The target is S-adenosylmethionine decarboxylase.

Target sequence: MPYGKELILDIHKCDTTTFNRKSLKKYFVKICKLIDMERAKLCWWDDHGVPEDEKQTFAHTKGTTAVQFILTSNITIHTLDILKNVYINIFSCKEFDEIAAEKFTKEWFKGEVVNSLTINRI

Starting minibinder, the first template: SEAFNQFAIDIIRDVVTELDEKGASLKTAQRIHAFYMEAKADNPTVSAVVQRELGELVERARARERAAGLN

This is the structural model for those sequences.
Amino acid sequence: MPYGKELILDIHKCDTTTFNRKSLKKYFVKICKLIDMERAKLCWWDDHGVPEDEKQTFAHTKGTTAVQFILTSNITIHTLDILKNVYINIFSCKEFDEIAAEKFTKEWFKGEVVNSLTINRI
Amino acid sequence: SEAFNQFAIDIIRDVVTELDEKGASLKTAQRIHAFYMEAKADNPTVSAVVQRELGELVERARARERAAGLN
Repeated sequence: MPYGKELILDIHKCDTTTFNRKSLKKYFVKICKLIDMERAKLCWWDDHGVPEDEKQTFAHTKGTTAVQFILTSNITIHTLDILKNVYINIFSCKEFDEIAAEKFTKEWFKGEVVNSLTINRI
Repeated sequence: SEAFNQFAIDIIRDVVTELDEKGASLKTAQRIHAFYMEAKADNPTVSAVVQRELGELVERARARERAAGLN
């Protein structure tokens, strides 16, 4: 039997007004409620507090990265402001409804799901 | 707006369709129904679709479990 599973989502043409800490924190609260996961620490990597001349400007790096630790593993997000893409991994040893997770995530970021893959973690 | 409402409604209908095809459990259907009832509470147009169509998903899941002896 597998250890758990991971949903991998690539979403393009997103509403980039959702690409900020306030929106992403709210997303983590709601997705964890939807899939019944207990949230722990939330960690960030972005330009928050970075001087303007040191901020990222390159399309593949300008954005927000976050890791929401959950009791049963983690959820990771990587948003890209210029590309308007978000990359999401939902990994848990606890069973969860990947269909509901995908559809809610699509609605949140208002984009097009161009890749959706669920894999077993052995 | 009407465009935003229709987008949300389309999402809900996709959820209903795919969970029905998967044969979602009563527990799963109830969780998703309760979640969207709360999430869409402030939007009467979308909430009406949630009440009716996700409610019907719950009832179909209940019927499936009753037929299978799962209650």

All structures and outcomes here are computed predictions, untested by experiment.

## Variant 1: Asp14 to Val

Asp14, in the binder's first helix, rests against target Lys103. When it becomes Val, predicted affinity falls, and the template is kept. The variant cannot be placed reliably on the target. A plausible cause is the loss of a negative charge beside the lysine.

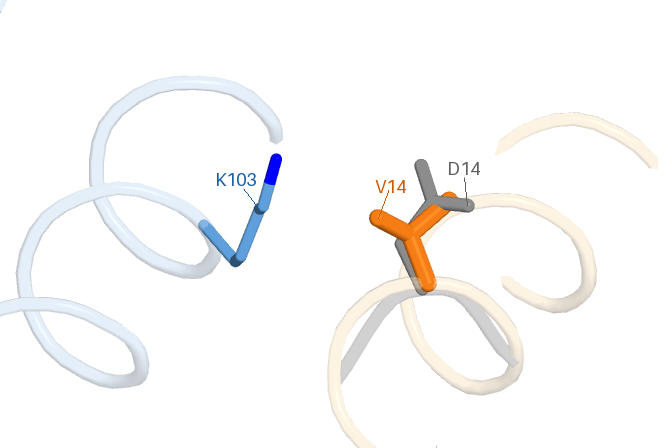
Asp14 to Val, overlaid on the template's pose near target Lys103, with the old side chain gray, the new one orange and target residues blue. Each close-up shows one of several predicted models, with close polar atoms joined by dashes; the discussion ignores those that don't recur across predictions.

## Variant 2: Val15 to Ile

Binder Val15 also touches target Lys103. With Ile here, predicted binding is improved, and this variant becomes the template. Ile15 meets the same lysine, so its extra carbon probably fills the space there more completely.

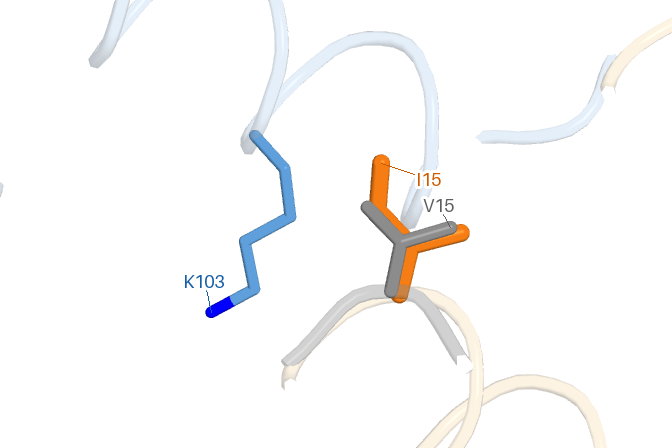
Val15 to Ile, beside target Lys103.

## Variant 3: Ile11 to Glu

Ile11, in the first helix, lies against Lys103, Lys106 and Glu107 on a target helix. Its mutation to Glu is predicted to be severely damaging and is discarded. No dependable model of the complex emerges. Ile probably covers the nonpolar stems of these charged residues, whereas a carboxylate would be partly buried close to Glu107.

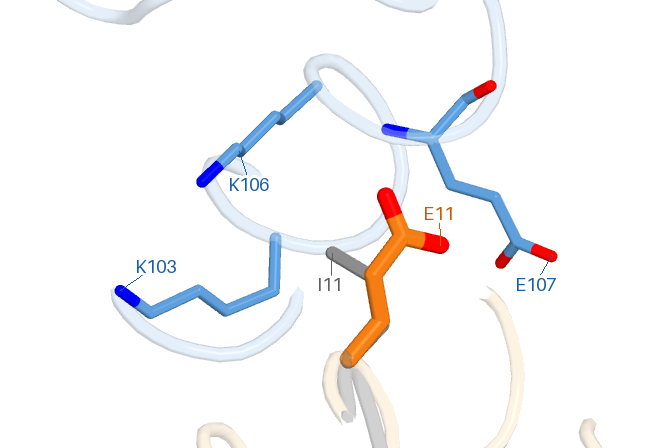
Ile11 to Glu, overlaid on the template's pose, with target Lys103, Lys106 and Glu107.

## Variant 4: Ile11 to Ser

The same Ile11, spanning target Lys103, Lys106 and Glu107, now becomes Ser. The variant comes out behind in the prediction, so Ile stays. Ser11 touches Lys103 and hydrogen-bonds to its backbone but no longer reaches Lys106 or Glu107. Elsewhere, binder Asp14 gains a salt bridge and binder Lys22 loses one. The new hydrogen bond seems a poor exchange for nonpolar bulk.

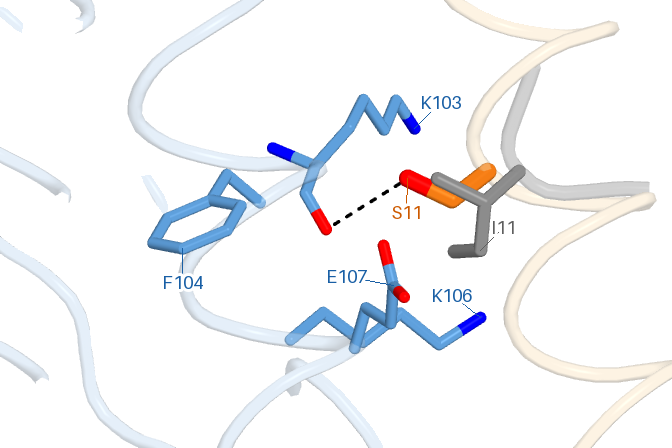
Ile11 to Ser, with target Lys103, Phe104, Lys106 and Glu107.

## Variant 5: Leu19 to Phe

Leu19, further along the first helix, contacts target Ile99. On mutation to Phe, predicted binding is reduced, and the template stands. The variant's position on the target is uncertain, but the rigid ring may be too large for the space Leu occupies.

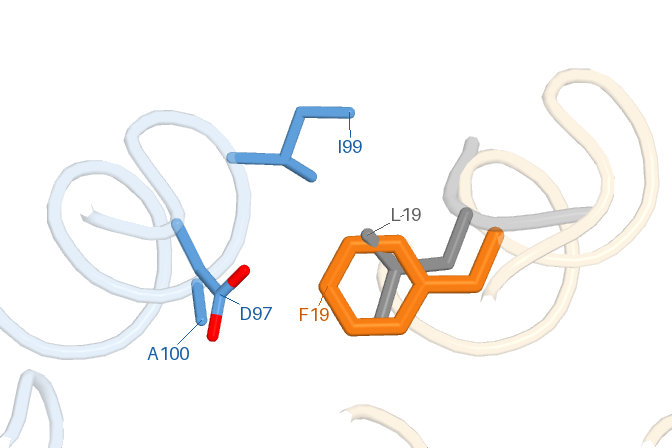
Leu19 to Phe, near target Asp97, Ile99 and Ala100.

## Variant 6: Glu18 to Phe

The neighbouring binder residue, Glu18, leans on target Ile99 and forms a salt bridge with target Lys103. Replacing it with Phe is expected to reduce affinity greatly, so Glu is retained. No well-defined binding mode is found. Phe offers nonpolar surface but cannot pair with the lysine, which suggests that the charge matters.

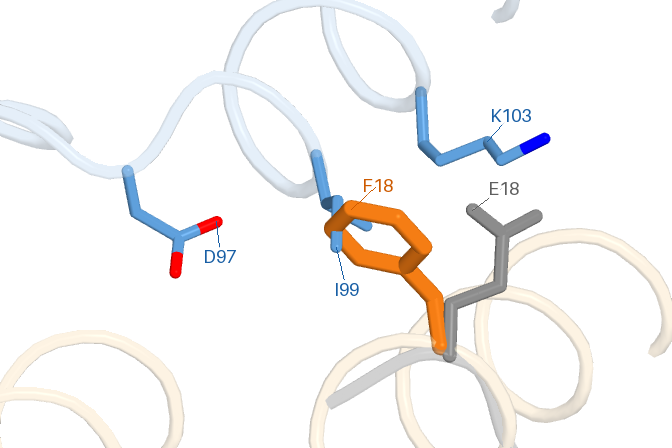
Glu18 to Phe, overlaid on the template's pose, with target Asp97, Ile99 and Lys103.

## Variant 7: Ala39 to Glu

Ala39, in the binder's second helix, makes no consistent contact with the target. With Glu in its place, predicted affinity rises sharply, and the mutation joins Ile15 in the template. Glu39 lies along target Lys30 and forms a salt bridge with it. The longer side chain apparently brings a complementary charge to a lysine that Ala cannot reach.

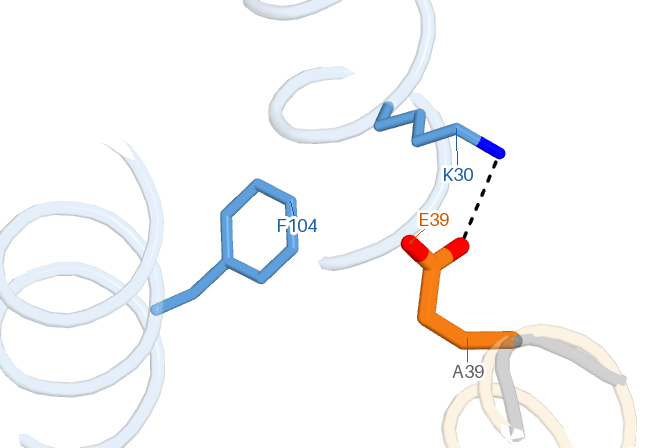
Ala39 to Glu, with target Lys30 and Phe104.

## Variant 8: Leu19 to Tyr

Binder Leu19, which sits against target Ile99, is changed to Tyr. Predicted affinity falls, and Leu remains. Tyr19 touches Ile99 and hydrogen-bonds to target Asp97, but binder Lys22, Thr28 and Ile32 all lose their contacts with that aspartate. As with Phe, an aromatic ring seems to crowd this site.

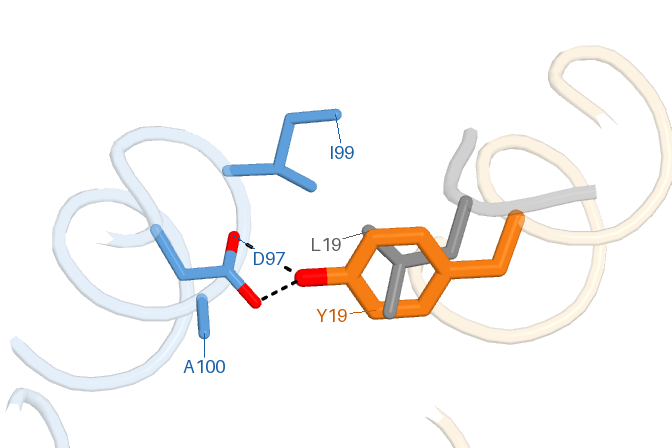
Leu19 to Tyr, near target Asp97, Ile99 and Ala100.

## Variant 9: Phe7 to Met

Phe7, early in the first helix, lies across target Lys106, Glu107 and Lys110. Mutation to Met is predicted to be damaging and is not kept. Met7 only grazes Lys106, and among other shifts, binder Glu18 loses its salt bridge to target Lys103. The broad ring may help seat the whole helix in a way that a thin, flexible chain cannot.

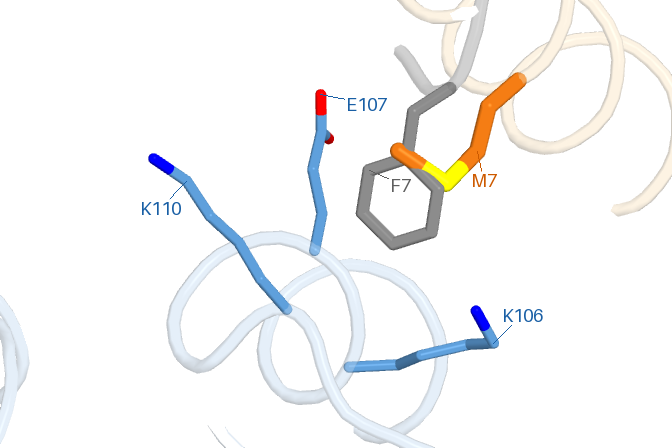
Phe7 to Met, with target Lys106, Glu107 and Lys110.

## Variant 10: Ala24 to Val

Ala24, in the loop between the binder's first and second helices, has no regular partner on the target. The Val variant comes out ahead in the prediction and becomes the template. Val24 makes only glancing contact with target Asp97, too little to explain the gain.

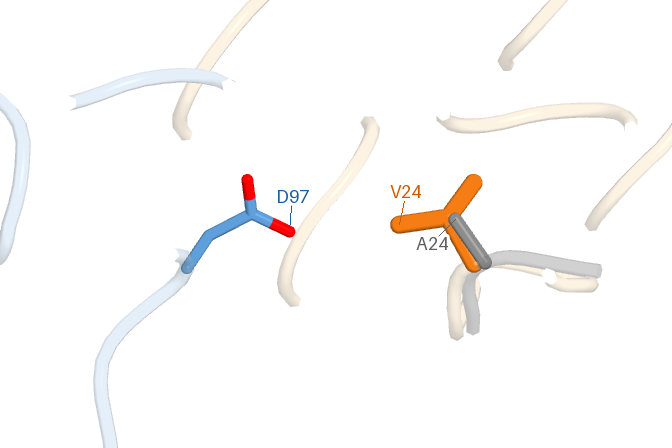
Ala24 to Val, near target Asp97.

## Variant 11: Thr28 to Gln

Thr28, in the second helix, abuts target Asp97. With Gln, predicted binding is essentially unchanged, and the template keeps Thr. Gln28 just brushes the aspartate, suggesting that close contact from this position contributes little.

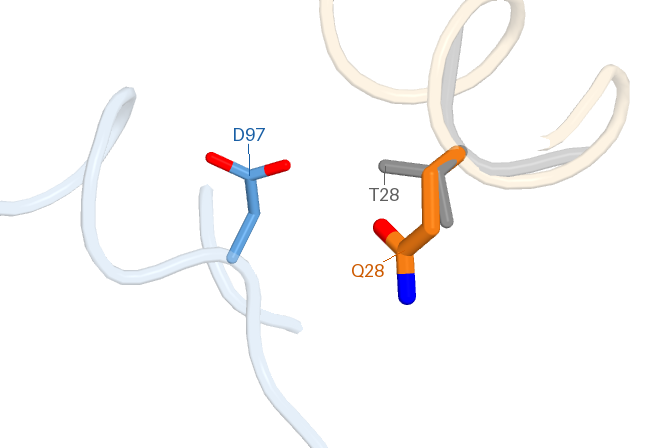
Thr28 to Gln, near target Asp97.

## Variant 12: Glu38 to Asp

Glu38, also in the second helix, forms a salt bridge with target Lys33. Shortening it to Asp is predicted to be tolerated, with no clear gain, so Glu stays. Asp38 makes the same bridge, and charge therefore seems to matter more here than length.

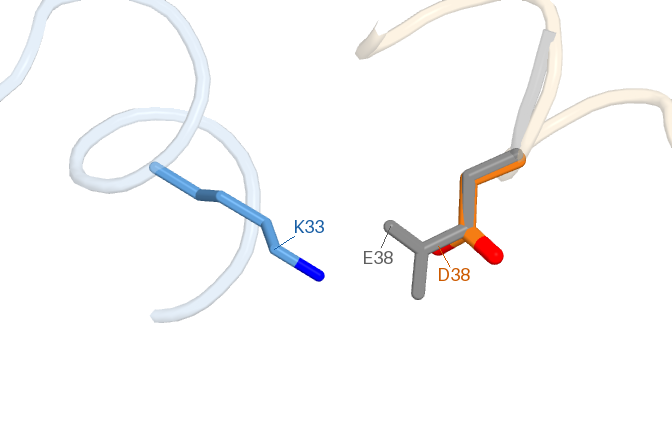
Glu38 to Asp, beside target Lys33.

## Variant 13: Lys40 to Tyr

Lys40, in the second helix, pairs with the opposite charge of target Glu107. When it becomes Tyr, predicted affinity falls steeply, and the mutation is dropped. Tyr40 hydrogen-bonds to Glu107, while binder Phe7 parts from target Lys106 and binder Ile32 from target Asp97. A neutral hydroxyl on a bulky ring is probably a poor substitute for the positive charge.

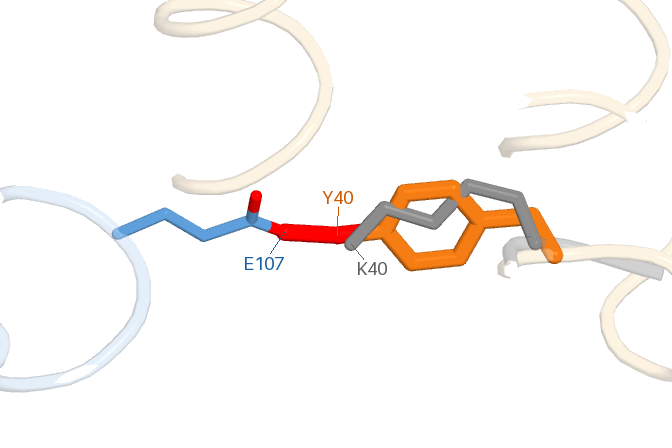
Lys40 to Tyr, beside target Glu107.

## Variant 14: Ile15 to Leu

Binder Ile15, introduced in variant 2, contacts target Lys103. Exchanging it for its isomer Leu is expected to enhance affinity, and the template takes the mutation. Leu15 reaches target Ile99 and Ala100 as well as Lys103, although binder Phe7, Asp14 and Ile32 give up some contact. Branching further from the backbone likely lets the side chain fit this nonpolar patch better.

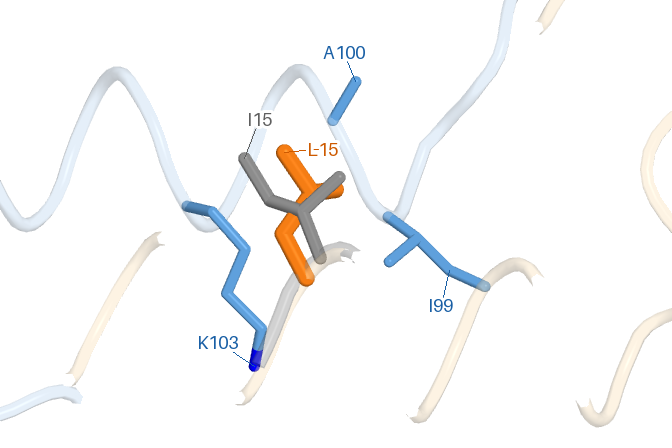
Ile15 to Leu, with target Ile99, Ala100 and Lys103.

## Variant 15: Glu39 to Phe

Binder Glu39, the salt-bridge partner of target Lys30, is mutated to Phe. The variant comes out far behind in the prediction, leaving the template as it is. Its placement on the target is unresolved. Since both Ala and Phe fare much worse than Glu, the benefit probably comes from charge rather than size alone.

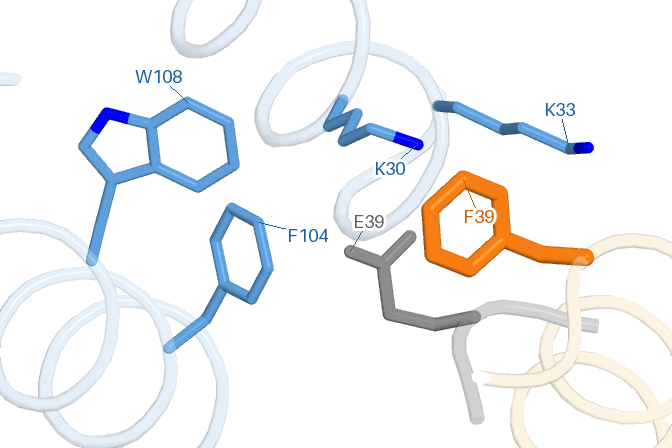
Glu39 to Phe, overlaid on the template's pose, with target Lys30, Lys33, Phe104 and Trp108.

## Variant 16: Leu19 to Ile

Binder Leu19, still touching target Ile99, becomes Ile. Predicted binding is about the same, so Leu is retained. Ile19 preserves the contact, and binder Lys22 comes near the like charge of target Lys5 without evident net cost. Set beside Phe and Tyr, this suggests that the site prefers a medium-sized aliphatic side chain.

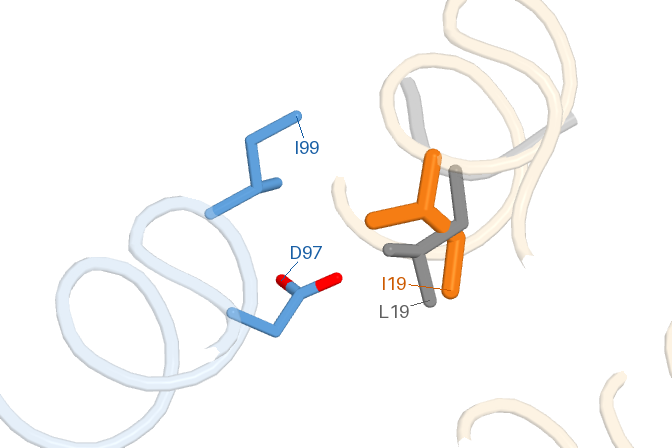
Leu19 to Ile, with target Asp97 and Ile99.

## What the target wants from a binder

The best design is variant 14, which differs from the start by Val15 to Leu, Ala24 to Val and Ala39 to Glu. Its predicted binding is greatly improved over the starting design, and its interface is modelled with confidence.

Final sequence: SEAFNQFAIDIIRDLVTELDEKGVSLKTAQRIHAFYMEEKADNPTVSAVVQRELGELVERARARERAAGLN

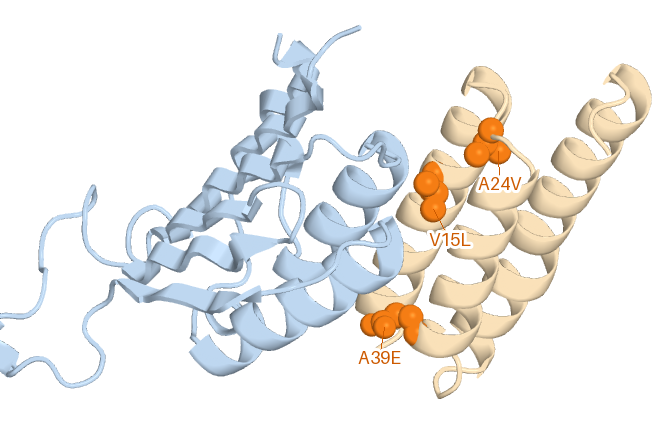
The final complex, with the target pale blue, the binder pale orange and the side chains that differ from the start as orange spheres.

The predictions favor a nonpolar stripe along the binder's first helix, facing target residues from Ile99 to Lys110. Position 7 does better with an aromatic ring than with Met, and position 11 with Ile than with Ser or Glu. Leu is the best residue tried at 15, where it covers target Ile99, Ala100 and Lys103, and either Leu or Ile suits 19. On the second helix, Phe35 nestles against target Lys30, Lys33, Leu34 and Phe104, although no variant tests it. In the loop, Val is preferred to Ala at 24, for unclear reasons.

Around these contacts, the predictions favor complementary charges: Glu18 for target Lys103, Glu39 for target Lys30, either acid at 38 for target Lys33, and Lys40 for target Glu107. Binder Asp14 is also better kept than changed to Val. The mutations to avoid most are an aromatic residue in place of the charge at 18, 39 or 40, and an acid at 11. A ring at 19 is also predicted to be damaging, and new hydrogen bonds at 11, 19 and 40 do not appear to repay the packing or salt bridges lost with them.